Recognition of a type I restriction endonuclease by a helical minibinder

A phenylalanine, set in a loop between two acidic residues, marked one side of a site on the type I restriction endonuclease of Sporomusa ovata. The structures described here were computed, and every effect on binding was a prediction drawn from the modelled interface rather than a measurement.

The target sequence, possibly a single domain of the enzyme: MPNFISEEDIEQAAIKKLVQENDYDFLNCMTAEPETLPDGSGRDNKKQVILPTVLFNSLCDINPNLPVEVIRKVADELMKTPASAVIMQENYRNYNKLRNGILVEYEKNGRKTPDRLKVIDFERPTQNRFTVVSQLWIKGEVHWRRPDLIIYINGLPGARIKIVQIKYGKFPINCYNN

The starting minibinder: MKERRRTREELEEEAMEIYSKLWRMGFSEDSDASDEEIISLLIRFRKVLKRVEKVREEEEEEEE

Structure prediction before any mutation:
């Protein structure tokens, strides 16, 4: 057999190094068709770039003193944030949310109690969830994308690794089988 | 010259800088970063975060 290293072998080596050697979690979201849901990500549609289940669970993990309904409300609000606003650092409000947390209020015995909801735990960083997501279909403005790997912290996207990318969209590769 | 030990705040700032860089690399169509560079940053990110946790644990032990 020839010495051939496939793109799949390169992807699996990266997963092994991150997941097995560096404590990243793993989630495989491969589906045969781009439109197929559920895909394991917990998303309601393919335009979402945030992992809803991972986000909610992560926020619960790092904010154990906050009521669950407050956490769910904030998670739902984060899900409404456009991907461009999540990505762009020029948006000082998103940066402040990442570094300083999100102001919340909740009722305790009829009194409004102010608090801050952490999005990333900098005091106990091992409480954050670091997830390698494989084969996630994302529908962009013009094209479908499927990065080989996307790296998430607490369900928020951080980095993508592009070993092999197949684009679906207005110019489908196989228009007979869409 | 000996390199001084990093404070928890310095490590936290490095972690945030790495996260910010990974964020830009992940969703920027103009990024020139190679896969190896991204993987190296991910490994560094986890090491820095583990170092923050270690320093915090040392601080808590000293207060006891």
């Amino acid at each position: 057999m020839p010495n051939f290293i496939s793109e799949e072998d390169i992807e699996q080596a990266a997963i092994k190094k991150l997941v097995q050697e560096n404590d990243y979690d793993f989630l495989n979201c491969m589906t045969a068709e781009p439109e197929t849901l559920p895909d394991g990500s917990g998303r309601d549609n393919k335009k979402q770039v945030i992992l809803p289940t991972v986000l909610f669970n992560s926020l619960c993990d790092i904010n154990p003193n906050l009521p669950v309904e407050v956490i769910r409300k904030v998670a739902d609000e984060l899900m409404k944030t456009p991907a461009s606003a999540v990505i762009m650092q020029e948006n000082y409000r998103n940066y402040n949310k990442l570094r300083n947390g999100i102001l919340v209020e909740y009722e305790k015995n009829g009194r409004k109690t102010p608090d801050r909801l952490k999005v990333i735990d900098f005091e106990r960083p091992t409480q954050n969830r670091f997830t390698v997501v494989s084969q996630l279909w994302i529908k962009g403005e013009v094209h479908w994308r499927r990065p080989d790997l996307i790296i998430y912290i607490n369900g928020l996207p951080g980095a993508r690794i592009k070993i092999v990318q197949i684009k679906y969209g207005k110019f489908p590769i196989n228009c007979y089988n869409n | 010259m000996k390199e001084r030990r990093r404070t928890r705040e310095e490590l936290e700032e490095e972690a945030m800088e790495i996260y910010s860089k990974l964020w830009r690399m992940g969703f920027s169509e103009d990024s020139d970063a190679s896969d190896e560079e991204i993987i190296s940053l991910l490994i560094r990110f986890r090491k820095v975060l583990k170092r923050v946790e270690k320093v915090r644990e040392e601080e808590e032990e000293e207060e006891e």

The binder laid two helices across the site. On the first, M16 touched that phenylalanine, target F122, while Y19 lay against target L98, I120 and I153. On the second, L42 met target L18, Y24 and I151, and F45 met target F130 and I153. Each binder mutant was made from the best design so far, called the template, and compared with it.

1. For G26A with I43Y, the predicted outcome was a large loss of affinity. In the template, the backbone of G26 had hydrogen-bonded to target R160, and I43 had rested against target K17 and N22. The mutant could not be placed reliably on the target, so its contacts were unknown. Both mutations added bulk at the interface, making crowding a plausible cause, and neither was kept.

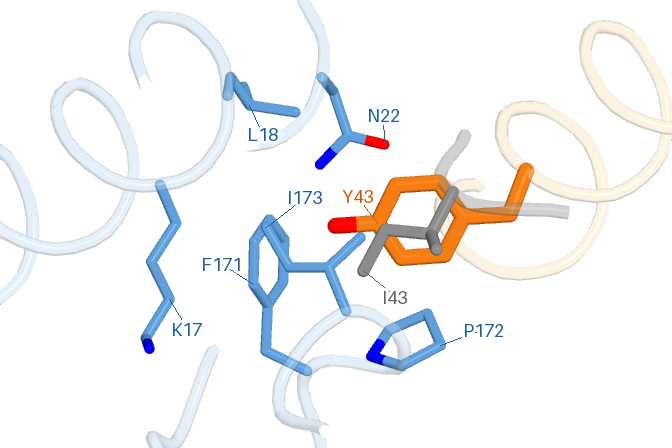
I43Y near target K17, L18 and N22, with the old side chain gray, the new one orange and target residues blue. Throughout, dashed lines are the polar contacts of just the one model drawn; the text counts only contacts that most of the models share.

2. Carrying E53I and R56A, the binder was predicted to bind far worse than the template. E53 had lain against target P125, and R56 had held target E123 through a salt bridge and a hydrogen bond to its backbone. No dependable arrangement of the complex emerged. An alanine side chain could supply neither polar interaction, which may have mattered, but the two mutations were not separated. Both were dropped.

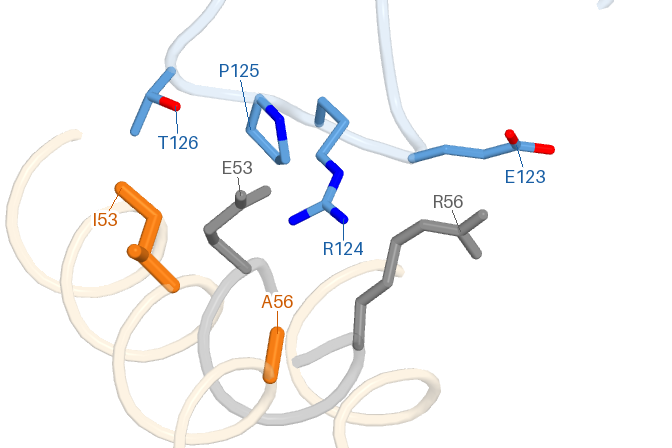
E53I and R56A beside target E123, R124, P125 and T126.

3. The complex between the target and the S28G/D35N mutant was modelled as about equal to the template's in tightness. Binder residue 28 exchanged a glancing contact with target R160 for one with target I87. N35 stayed against target I161 and hydrogen-bonded to the backbone of target K162, but lacked the aspartate's contact with target I163. These small trades may have cancelled, and the starting design remained the template.

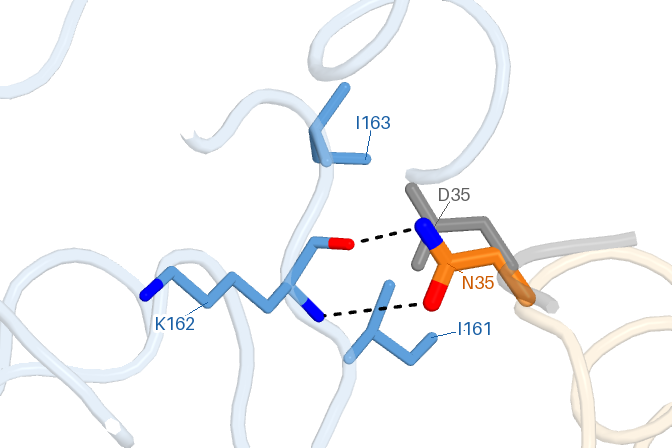
D35N beside target I161, K162 and I163.

4. E12I with L49M likely favored complex formation, according to the prediction. E12 had only grazed target F122, whereas I12 settled against both that ring and target R99. M49 preserved the leucine's contacts with target P125 and F130 and also reached F122. Salt bridges appeared from binder R8 to target E123 and from binder E9 to target R99. Covering the aromatic ring with nonpolar groups from both helices offered a reasonable explanation, and this mutant became the template.

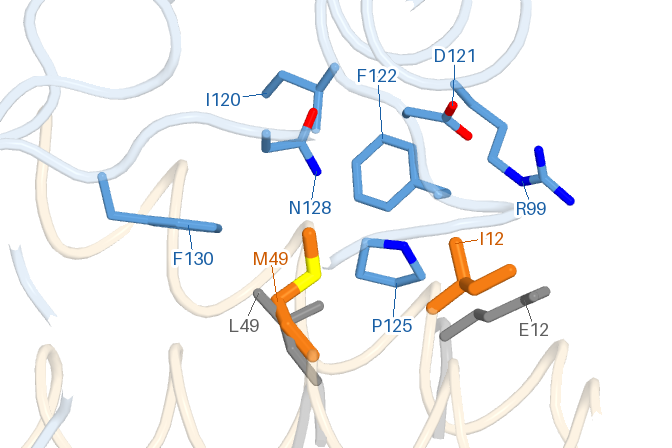
L49M and E12I with target R99, F122, P125 and F130.

5. M16Y with R46Q was expected to weaken binding. Y16 retained the methionine's neighbors, target Y95, L98, R99 and F122, and added a hydrogen bond to the Y95 backbone. Q46 bonded to target Y24, where the arginine had bonded to the backbone of target N22. The binder shifted, however, losing the salt bridge from E9 to target R99 and contacts with target G158 and A159. The new bonds apparently did not repay that displacement, and the pair was discarded.

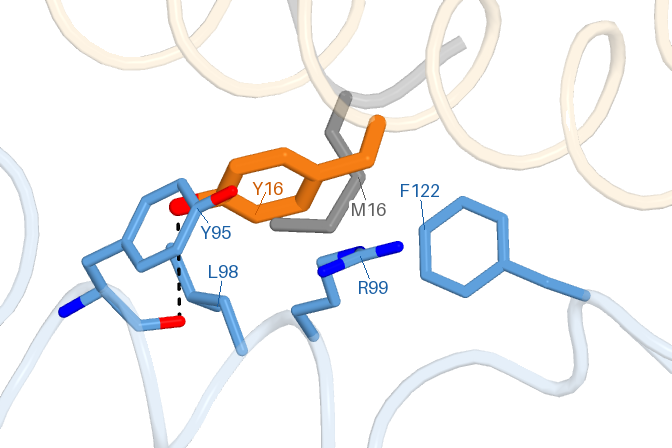
M16Y among target Y95, L98, R99 and F122.

6. For L22I with D35N, the prediction was a gain of affinity. I22 lay against target G158, where the leucine had met target A159. N35 maintained a hydrogen bond to the backbone of target K162, which D35 also made in this template, and its packing moved from target I161 and I163 to I161 and K162. D35N had brought no gain in mutant 3, hinting at a role for L22I, although the partner and template both differed. Both mutations were carried forward.

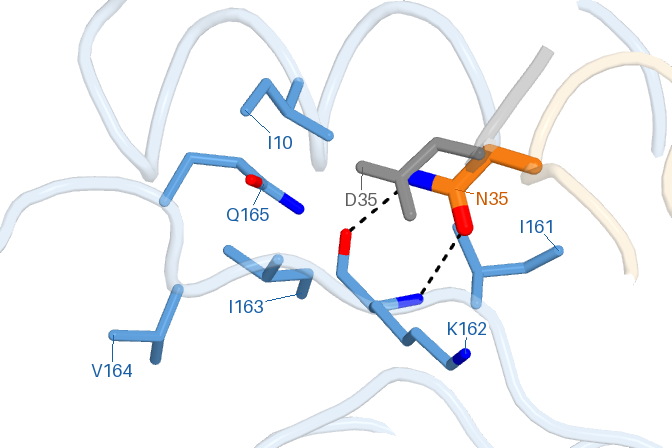
D35N with target I10, I161, K162 and I163.

7. With A15I and K50R, the binder was computed to bind much worse than the template. I15 touched target F122 as the alanine had, and R50 preserved the salt bridge to target D23 but not the lysine's packing against it. Binder Y19 lost contact with target I120 and F122. The larger residue at position 15, one helical turn away, may have displaced the tyrosine, though K50R could not be excluded. The template stood.

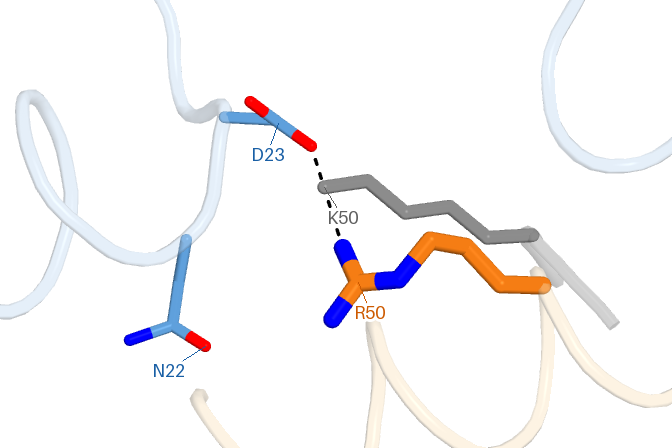
K50R beside target N22 and D23.

8. I43V with F45L was predicted to disfavor complex formation. V43 still met target N22 and added target K17. F45 had spanned target I120, F130 and I153, but the leucine reached only F130. The smaller side chain probably left this hydrophobic patch underfilled, although this pair alone could not establish the cause. Neither mutation was retained.

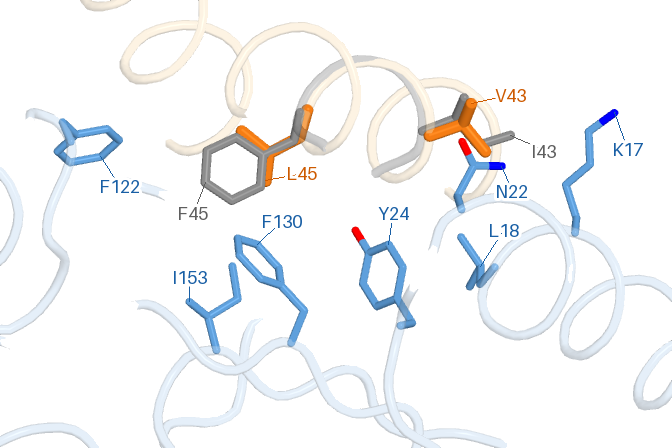
F45L and I43V with target K17, N22, F130 and I153.

9. S20I with G26S was expected to improve binding. S20 had touched only target Y95, whereas the isoleucine extended across target R93, Y95 and L98. G26 had made only marginal contact in this template, but S26 fitted against target A159 and R160, hydrogen-bonding to the latter through both backbone and side chain. Added nonpolar burial and better anchoring to the target strand could each have contributed. The mutant became the new template.

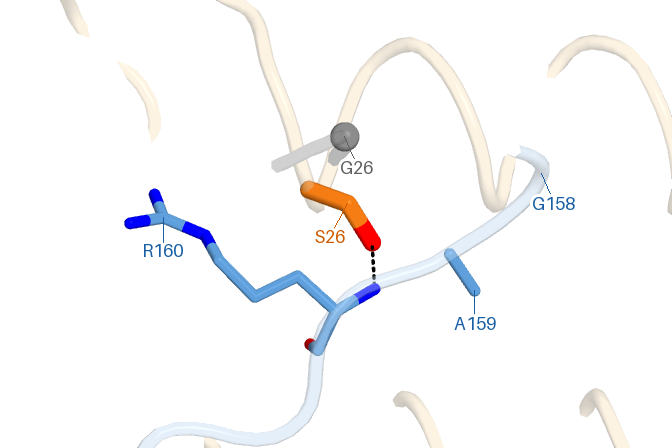
G26S beside target G158, A159 and R160, with the old binder overlaid on the new pose.

10. For R8Y with I43V, the predicted outcome was essentially unchanged affinity. R8 had formed a salt bridge with target E123 while lying close to the positive charge of target R99. The tyrosine gave up both attraction and repulsion, perhaps an even exchange, and hydrogen-bonded to the backbone of target E123. V43 again touched target K17 as well as N22. The template was kept.

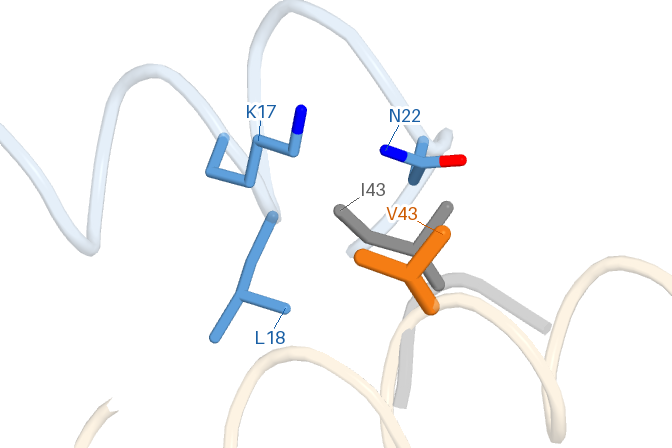
I43V beside target K17, L18 and N22.

11. Carrying R24D and V52T, the binder was predicted to bind worse than the template. Binder residue 24 had no stable contact with the target in either form. V52 had rested on target P125, whereas the threonine only brushed target P125 and F122. Replacing a methyl group with a hydroxyl plausibly spoiled the nonpolar fit against the proline ring. The pair was set aside.

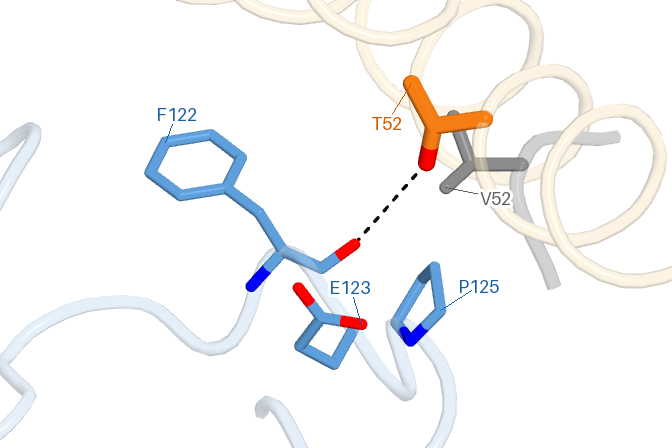
V52T near target F122, E123 and P125.

12. The complex with the R24D/I43V mutant was computed to hold about as tightly as the template's. This time D24 found a salt bridge to target R93, and V43 added its usual contact with target K17. Each mutation had earlier belonged to an unfavorable pair, so their neutrality together pointed to V52T and F45L as the likelier causes of those losses. The template did not change.

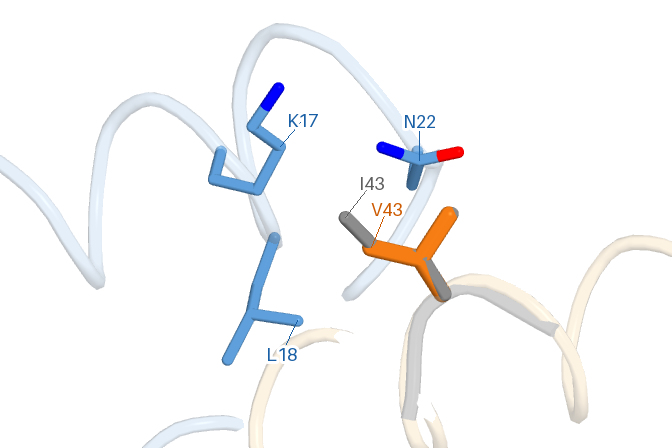
I43V with target K17, L18 and N22.

13. E17R with I43V likely left complex formation unaffected, as modelled. R17 lay against target Y95 just as the glutamate had, and V43 met target K17 in addition to N22. Tolerance of a charge reversal suggested that the contact at binder position 17 owed little to charge. Neither mutation was adopted.

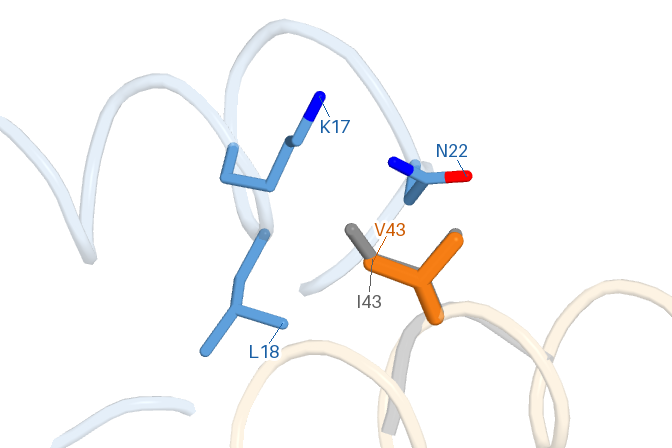
I43V shown alongside target K17, L18 and N22.

14. M49R with R56L was expected to weaken binding greatly. M49 had bridged target F122 and P125, but the arginine retained only P125. R56 had lain along target R124 despite their like charges, and the leucine found no lasting contact. A charge introduced beside a hydrophobic patch, a loosened helix end, or both could have accounted for the loss. Both mutations were dropped.

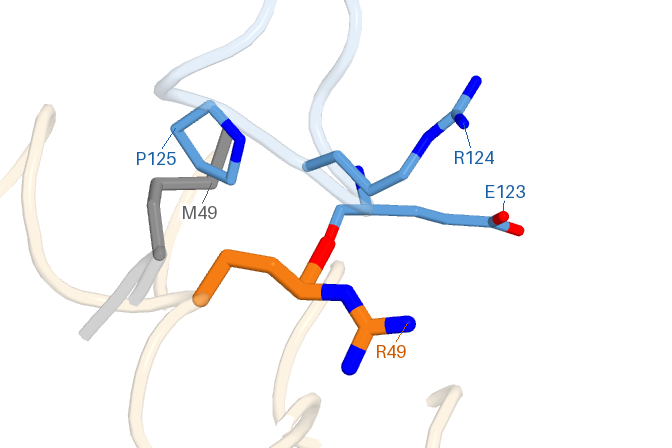
M49R near target E123, R124 and P125, with the old binder overlaid on the new pose.

15. For E17M with E53A, no appreciable change in affinity was predicted. M17 took over the glutamate's contact with target Y95. A53 still touched target P125, though no longer target T126. The glutamate at binder position 53 thus seemed dispensable, which cast more suspicion on R56A in mutant 2 without clearing the branched isoleucine tried there. The template was retained.

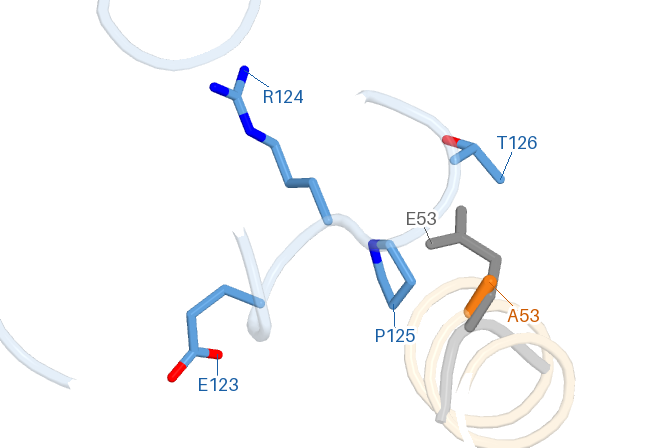
E53A beside target E123, R124, P125 and T126.

16. Bearing I22F and S26T, the binder was modelled as binding far worse than the template. F22 touched target G158 in addition to A159. T26 preserved the serine's packing and its side-chain bond to the backbone of target R160, but lost the hydrogen bond made by its own backbone. Further along the helix, binder A15, E17 and I20 parted from target F122, Y95 and R93, respectively. Extra bulk against the strand may have levered the helix away, and the pair was discarded.

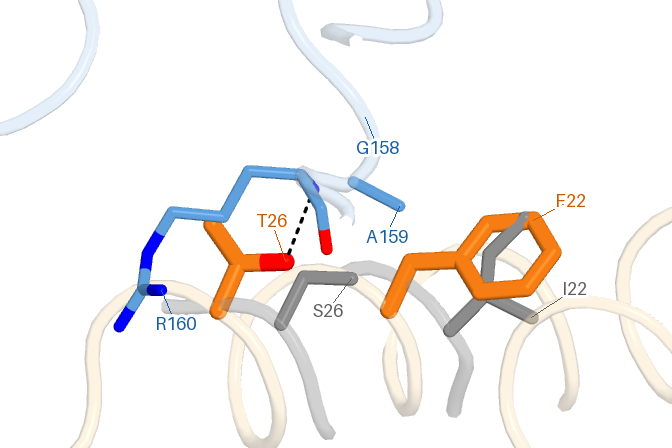
S26T and I22F against target G158, A159 and R160.

17. The complex with the E3D/I43A mutant was predicted to be about as tight as the template's. Binder residue 3 made no persistent contact in either form. A43 touched target K17 instead of N22, while binder I39 gained a contact with target L18. Position 43 apparently did not need a large side chain, but the pair offered no advantage and was not kept.

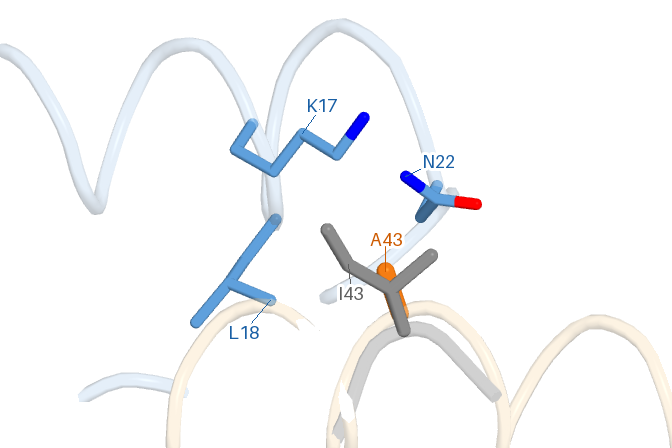
I43A beside target K17, L18 and N22.

18. E17F with I20V was computed to leave complex formation much as it was. F17 only skimmed target Y95, against which the glutamate had rested. V20 held on to Y95 and gained target Y92, giving up the isoleucine's contacts with target R93 and L98. A smaller branched residue seemed able to find comparable packing on this helix. The template stayed in place.

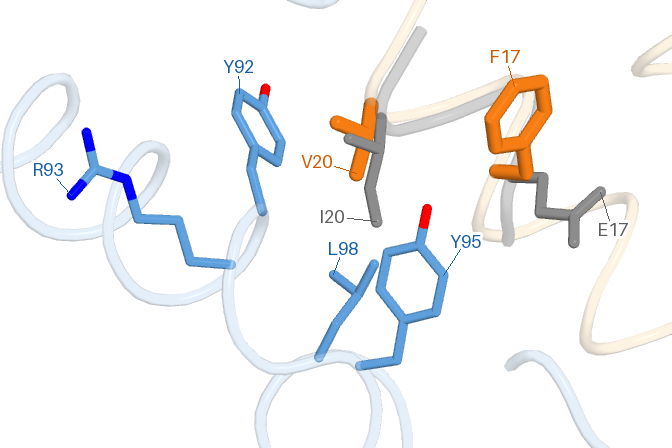
I20V and E17F with target Y92, R93, Y95 and L98.

The best design overall was mutant 9, which carried E12I, S20I, L22I, G26S, D35N and L49M. Its interface was modelled with confidence, and it was predicted to bind far better than the starting design.

Its sequence: MKERRRTREELIEEAMEIYIKIWRMSFSEDSDASNEEIISLLIRFRKVMKRVEKVREEEEEEEE

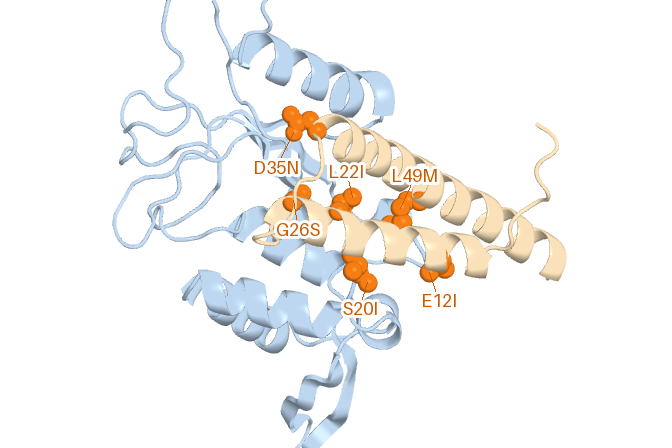
The whole final complex, with the target pale blue, the binder pale orange and side chains that differ from the start as orange spheres.

The predictions favored a broad hydrophobic face with polar anchors at its edges, although paired mutations left individual contributions a matter of inference. On the first helix, I12, A15 and M16 covered target F122, Y19 reached target L98, I120 and I153, and isoleucine or valine at position 20 suited target Y95. On the second, the preferred binder had L42 against target L18 and Y24, an aromatic F45 over target F130 and I153, and nonpolar M49 and V52 around target P125.

Along target residues 157 to 162, the favored design combined packing by I22 and F27 with hydrogen bonds to the target backbone from W23, a small S26 and N35. Elsewhere, the basic side chains of binder R46 and K50 paired with target D23. Binder position 17 accepted varied chemistry, and positions 43 and 53 accepted alanine.

The predictions argued against added bulk at binder positions 15, 16, 22 and 43, alanine or threonine at 26, a smaller residue at 45, polar or charged groups at 49 and 52, and replacement of R46, K50 or R56. A new hydrogen bond or contact did not appear to pay when it came at the cost of the surrounding fit.